Researcher: The target is the antitoxin SocA-like Panacea domain-containing protein.

Target sequence: MAYSTIAVANTILELAEKKSIEISPMKMQKLIYYAQAWYYFLNDEPLIDEHFSRWHYGPVIPSLYHKLKYYGANNITSKIGDLEFIDNDAVFVEPVIKDNLIGQYLDKILEVYGSFSAQQLSNMTHQQGTAWALKGPDGSVITLEEMKLETE

Starting binder: DDDGPDEGLTPPQRMTKMFREQARREQAEAAGDPEDSDFSEAASARRLRAARREMFDLLLEDFGIDVEALR

This is the structural model for those sequences.
């Protein structure tokens, strides 16, 4: 079962705070990208069901970009809100993943990738043999099949 | 790609502006550490390979998954 992108991002923010890791909007995109790639490798199912697009500085989830663009290059300081509709009512939530195994998994993602800067992560996604590099920054969606290249 | 202009910028153009500011900040913070300030293709490839190896090691160690068996 896929999780919302916002729930994954908020869980990463909670874990990063405990580790004293600062996360800008660009860094968040790359952390979720690698979280998706390794999760798909492990489970043959996506962690999130939104897609990454090939933008100039690497893979980006456009909906998440719009939620975070307010920060510019500054670190994210608050959980991300979302509207959830329950029986015609819009409820504002800040969703977080409560599943202990997913939390442990995202903690490992932060352990490996969290010490890289946003620029370092962006450059890593550009390397030859990666999914982004198959087409470069043409705005196309990176498919789950192409994402298998990230774990080879 | 569907966003209206912000300062007259498309979403990809705004991301470029954000990346340049982010990179400027990060390079100032990395001064004094040759590895952290090396953004060459070779250094980036090394970081990518090291990250993959570390992930494989952690999956084996912490989740009991034999990565060779998954291949």
């Amino acid at each position: 079962m896929a999780y919302s992108t916002i729930a994954v991002a908020n869980t990463i923010l909670e874990l990063a705070e405990k580790k004293s890791i600062e996360i800008s909007p660009m860094k968040m995109q790359k952390l979720i990208y690698y979280a998706q790639a390794w999760y798909y490798f492990l489970n043959d199912e996506p962690l999130i069901d939104e897609h990454f697009s090939r933008w100039h500085y690497g893979p980006v989830i456009p909906s998440l970009y719009h939620k975070l663009k307010y920060y510019g290059a500054n670190n994210i300081t608050s959980k991300i809100g979302d509207l959830e509709f329950i029986d015609n009512d819009a409820v504002f939530v800040e969703p977080v993943i409560k599943d202990n195994l997913i939390g442990q998994y995202l903690d490992k993602i932060l352990e490996v990738y969290g010490s890289f800067s946003a620029q370092q992560l962006s450059n890593m996604t550009h390397q030859q043999g990666t999914a982004w590099a198959l087409k470069g920054p043409d705005g196309s969606v990176i498919t789950l099949e192409e994402m298998k290249l990230e774990t080879e | 790609d569907d966003d209206g202009p912000d300062e007259g910028l498309t979403p990809p153009q705004r991301m470029t502006k954000m990346f340049r500011e982010q990179a400027r900040r990060e390079q100032a913070e990395a001064a004094g550490d040759p590895e952290d300030s090396d953004f060459s293709e070779a250094a980036s490839a090394r970081r990518l390979r090291a990250a993959r190896r570390e992930m494989f090691d952690l999956l084996l160690e912490d989740f009991g998954i034999d990565v060779e068996a998954l291949r």

All structures and binding effects here are computational predictions, not measurements.

Is binding worse or better with A23T/S44T?

Modeller: Neither; predicted binding is about the same. In the binder's first helix, T23 rests against target Q119 as alanine does. In its second, T44 keeps serine's contacts with target N123 and Q127 and adds M124. Both sites seem to accept threonine, and the starting design remains the running best.

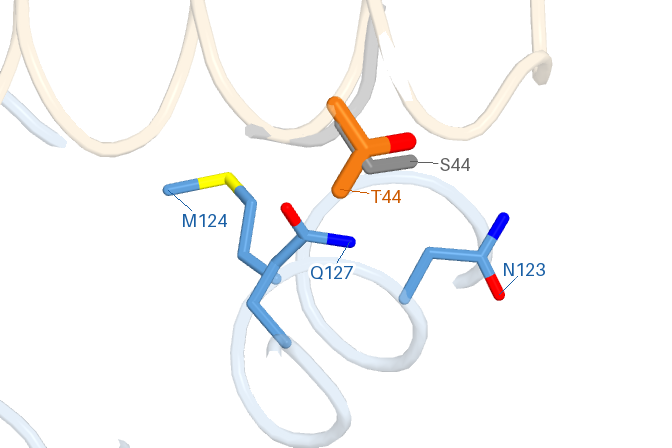
S44T beside target N123, M124 and Q127, with the old side chain gray, the new one orange and target residues blue. The close-ups each come from a single predicted structure, whose polar contacts are dashed; the text counts only contacts that most of the models share.

Researcher: Does L48S undermine what the running best does well?

Modeller: Yes, predicted binding is far worse. Binder L48, in the second helix, lies against target M124 and Q127, and the mutant cannot be placed reliably. A small, polar serine probably gives up needed hydrophobic packing.

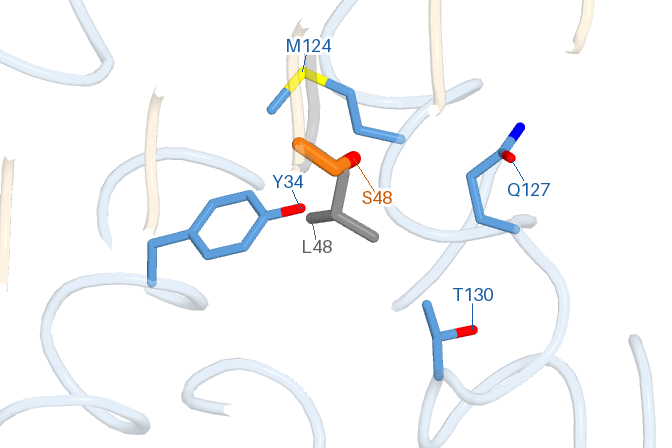
L48S with target Y34, M124, Q127 and T130.

Researcher: Is F56W deleterious to binding?

Modeller: No, it is predicted to be neutral. This second-helix position still meets target W38 and F41, and tryptophan adds a hydrogen bond to the target's T151 backbone. Elsewhere, binder M15 and I65 gain contacts while P11 loses its own, so the effects may cancel.

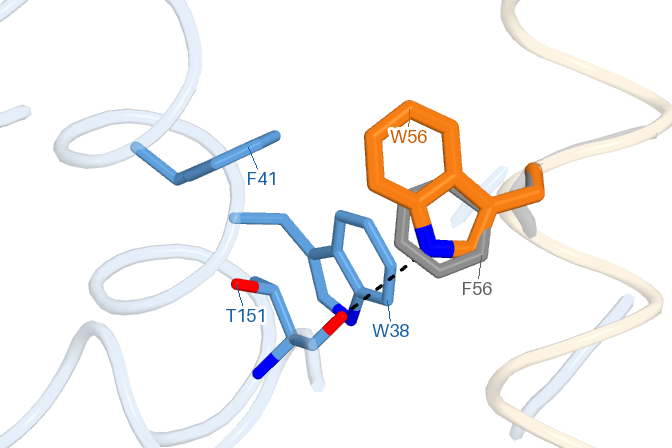
F56W with target W38, F41 and T151.

Researcher: Does binding get worse or better with S44F?

Modeller: Far worse, by prediction. Binder S44 sits against target N123 and Q127, and phenylalanine leaves no dependable bound arrangement. Since threonine is tolerated, the ring is probably too bulky.

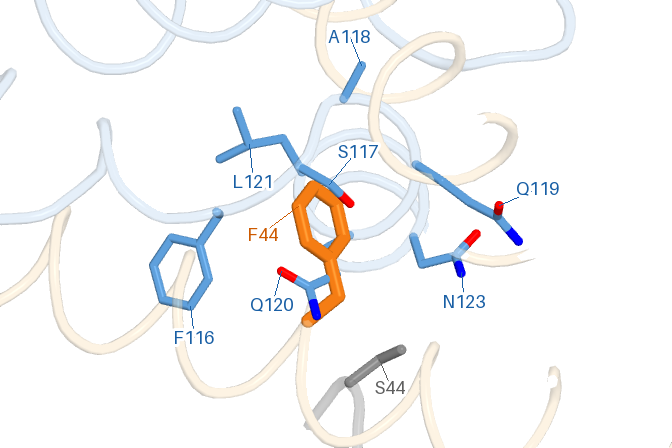
S44F laid onto the earlier design's pose, with target residues including F116, Q120 and N123.

Researcher: Does Q22T/R52V undermine the running best?

Modeller: Yes, modelled binding falls sharply, and the mutant's placement is uncertain. Binder Q22 hydrogen-bonds to target S24, while binder R52 lies against target W38 and bonds to the L149 and E150 backbone. Shorter, branched side chains may not reach, but neither change can be blamed alone.

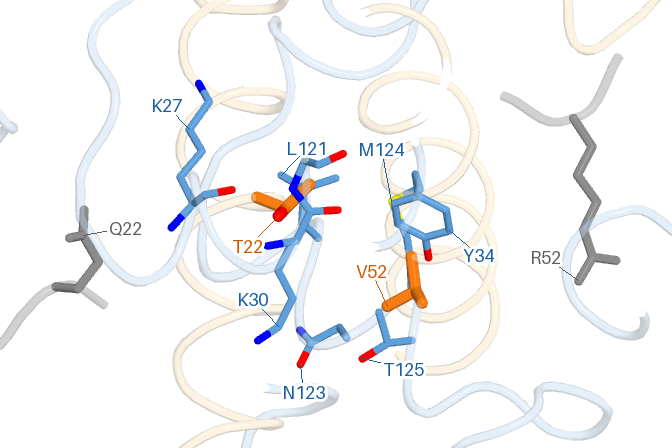
Q22T/R52V laid onto the earlier design's pose, with target residues including K30, Y34 and M124.

Researcher: Is D3L/A45T deleterious?

Modeller: No, its computed effect is neutral. Binder loop residue 3 loses its salt bridge to target K69. In the second helix, T45 hydrogen-bonds to target Q127, which alanine only grazes. One may offset the other, or neither may matter much.

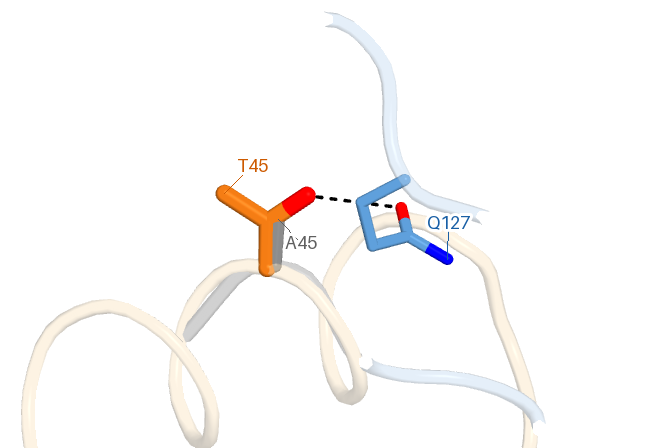
A45T with target Q127.

Researcher: Is binding worse or better with R14S/F19M?

Modeller: Neither, as predicted. In the binder's first helix, S14 trades arginine's packing against target Y65 and K69 for a hydrogen bond to Y65. Binder M19 keeps target M26 and Y57 but loses Q119. In this pairing, methionine seems an adequate hydrophobic substitute.

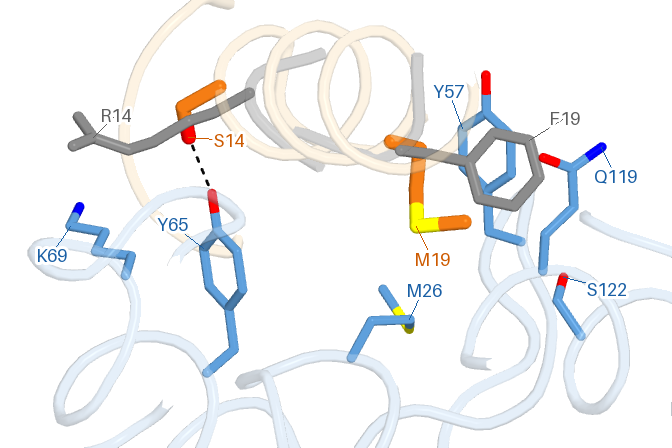
R14S/F19M with target M26, Y57, Y65, K69, Q119 and S122.

Researcher: Does R47N undermine the running best?

Modeller: No, it keeps pace in the predictions. This second-helix residue retains target F116 and M124 while losing Q120, suggesting that arginine's length and charge are dispensable here.

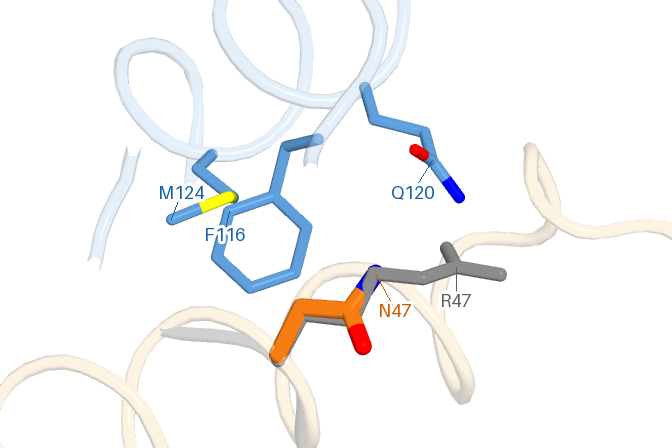
R47N with target F116, Q120 and M124.

Researcher: Is A45Y deleterious to binding?

Modeller: No, it is expected to be neutral. Tyrosine makes fuller contact with target Q127 than alanine does. The position apparently has room for a ring but gains little from it.

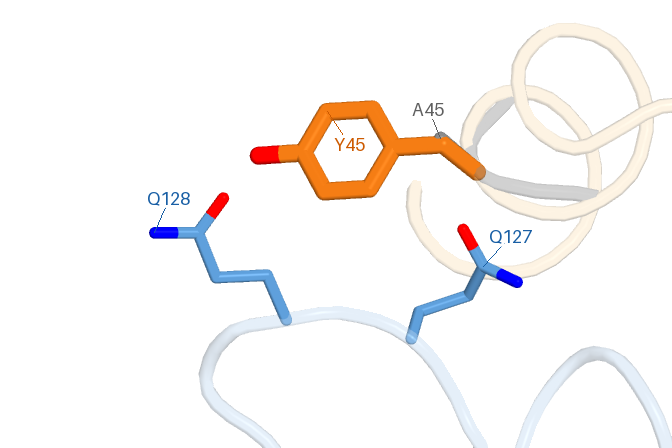
A45Y with target Q127 and Q128.

Researcher: Is binding worse or better with E26Y/A45Y?

Modeller: It is predicted to be far worse, with no trustworthy placement. A45Y alone is neutral, which points to E26Y. Binder E26, in the first helix, hydrogen-bonds to target S117 and the backbone of A118 and Q119. A carboxylate suits the exposed amides at the start of that target helix, and tyrosine probably cannot cap them.

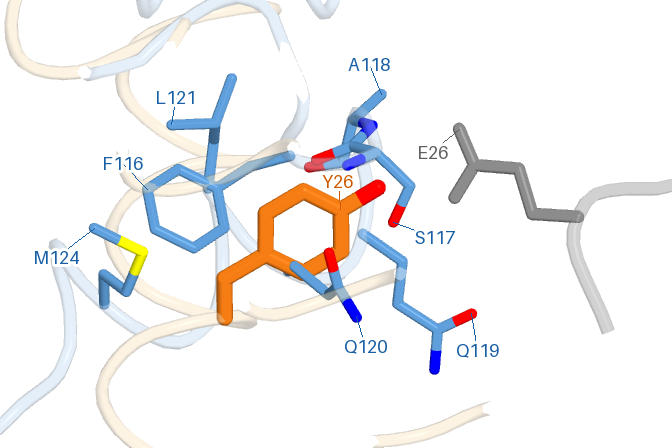
E26Y laid onto the earlier design's pose, with target residues including S117, A118 and Q119.

Researcher: Does D36P/L59V undermine the running best?

Modeller: Yes, computed binding is far worse, and the bound arrangement is unclear. Binder D36, in a loop, hydrogen-bonds through its backbone to target Q120. Binder L59, in the second helix, nestles against target W38, F41 and L42. Proline could disrupt the loop's bond, or valine could fall short of that hydrophobic patch; the pair doesn't tell us which.

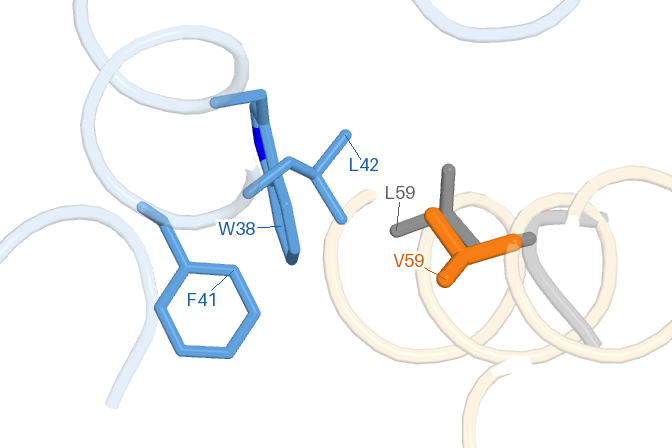
L59V with target W38, F41 and L42.

Researcher: Is M15Y deleterious?

Modeller: No, it is predicted to be advantageous and becomes the running best. In the first helix, tyrosine keeps methionine's contacts with target M26, W55, V60 and Y65 and adds a hydrogen bond to K30. The ring plausibly suits this aromatic pocket while its hydroxyl finds a polar partner. Nearby, binder M18, F19 and R20 also gain contacts.

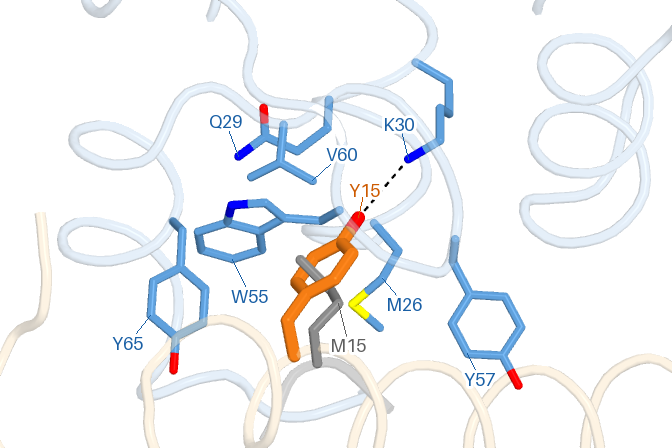
M15Y with target residues including M26, K30, W55, V60 and Y65.

Researcher: With Y15 carried forward, is binding worse or better with A45Q?

Modeller: Neither; modelled binding is essentially unchanged. Glutamine leans more fully on target Q127 than alanine, but, as with tyrosine, that contact seems to add little.

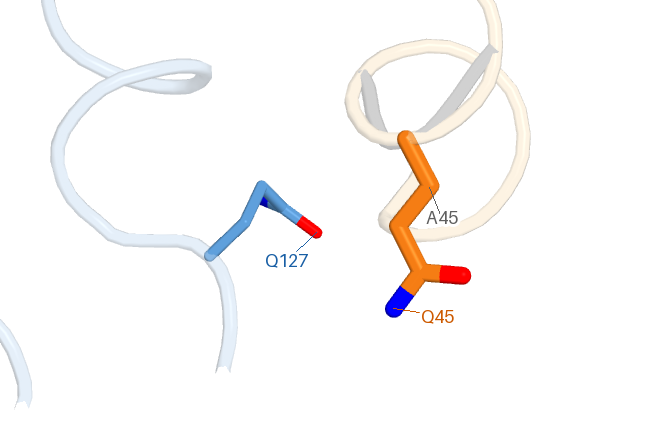
A45Q with target Q127.

Researcher: Does T16S/F56A undermine the running best?

Modeller: No, it builds on it in the predictions, and both changes are kept. Binder S16, in the first helix, meets target Y57 as threonine does. Binder A56 loses target F41 and only brushes W38. Meanwhile, binder M18 gains target K69, binder R52 gains target E152, and binder M55 exchanges target Y113 for Y105. The contacts don't clearly explain the improvement, and neither change can take sole credit.

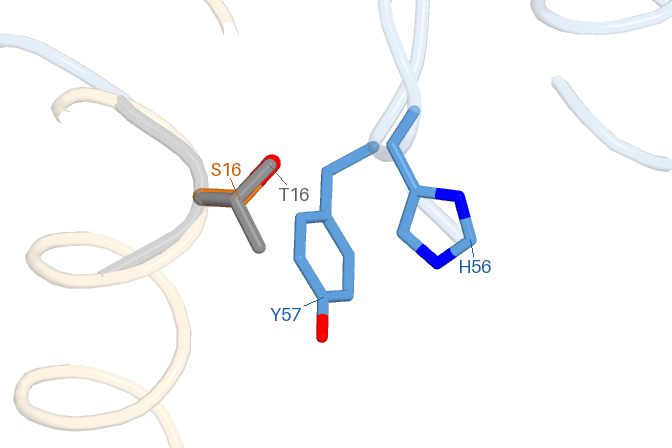
T16S with target H56 and Y57.

Researcher: Is S16M/R71H deleterious?

Modeller: Yes, predicted binding is worse. Binder M16 adds target H56 to Y57. At the binder's C-terminus, H71 keeps arginine's contacts with target F41 and the T151 backbone, adding others to T151 and E152. However, binder F19, R20 and Q27 lose contacts with target A118, Y57 and Q119, respectively. Methionine may nudge the first helix away, though its effect isn't isolated.

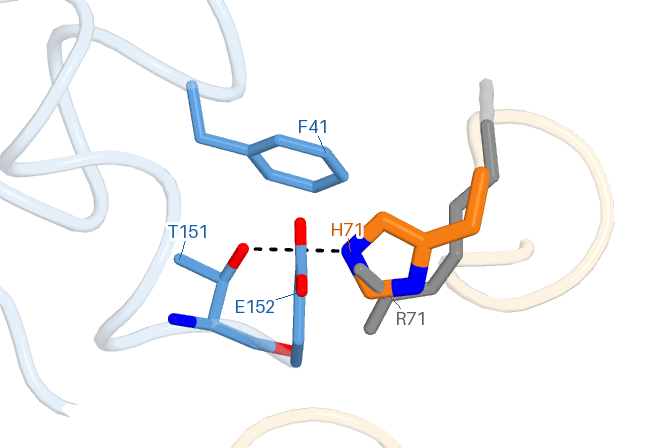
R71H with target F41, T151 and E152.

Researcher: Is binding worse or better with D36A?

Modeller: Better, by prediction, making this mutant the running best. The binder loop's hydrogen bond to target Q120 comes from the backbone and survives. Shedding a charge may help, but the unchanged contact offers no explanation.

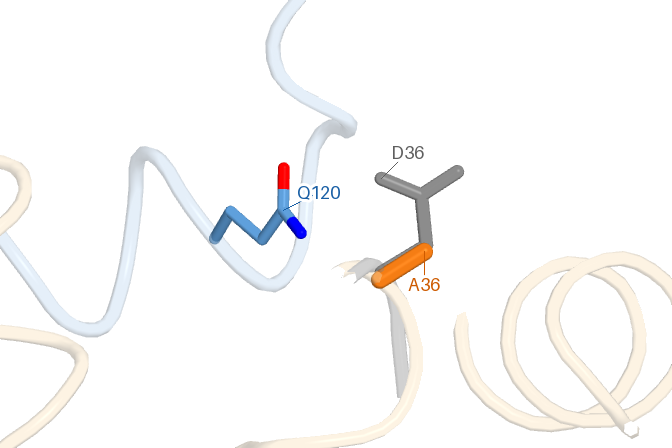
D36A with target Q120.

Researcher: Does D1E undermine the running best?

Modeller: No, it is expected to keep pace, and is not carried forward. At the binder's N-terminus, aspartate has no lasting target contact and glutamate merely skims target K69, probably too lightly to matter.

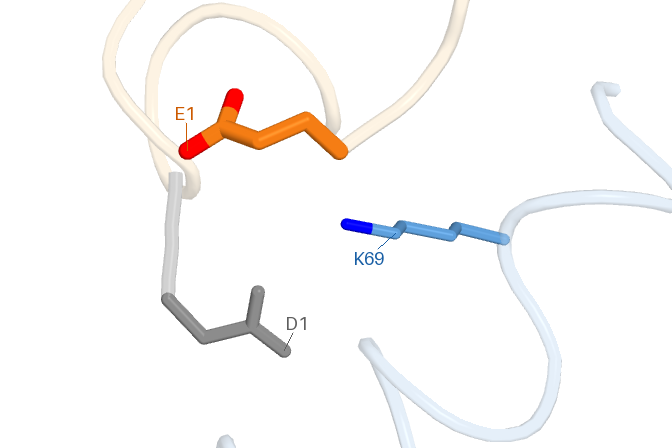
D1E with target K69, the old binder laid onto the new pose.

Researcher: Which design ranks highest overall?

Modeller: The one carrying M15Y/T16S/D36A/F56A. Its predicted binding is far better than the starting design's, and its interface is modelled with confidence.

Its sequence: DDDGPDEGLTPPQRYSKMFREQARREQAEAAGDPEASDFSEAASARRLRAARREMADLLLEDFGIDVEALR

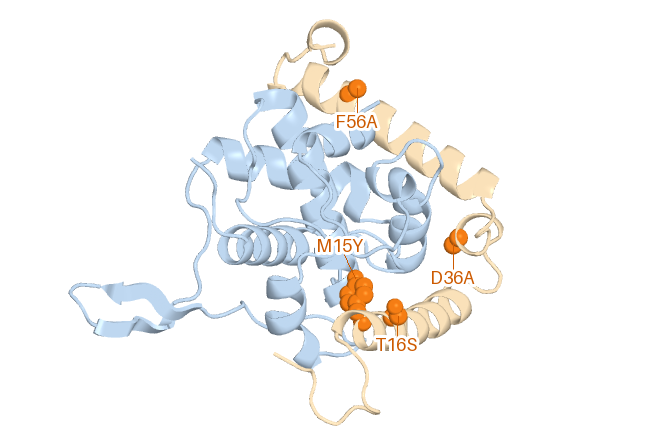
The whole final complex, target pale blue and binder pale orange, with side chains that differ from the start as orange spheres.

Researcher: What does this target want from a binder?

Modeller: The predictions favor two helices combining hydrophobic packing with well-placed hydrogen bonds. On the binder's first helix, they favor tyrosine at 15 for the target pocket around M26, K30, W55 and Y65, a hydrophobic residue at 19, and glutamate at 26 for target S117 to Q119.

On its second helix, they favor a small residue at 44 and leucine at 48 against target M124 and Q127, with binder M55 and L59 covering the patch around target W38. Binder Q22, R52 and L59 look worth keeping, though that evidence comes from paired changes, as does the support for serine at 16 with alanine at 56. In the connecting loop, alanine is preferred to aspartate at 36. Binder positions 1, 45 and 47 appear tolerant.

The predictions argue against a bulky ring at binder position 44, a small polar residue at 48 and tyrosine at 26, and, less certainly, against proline at 36 or a long side chain at 16.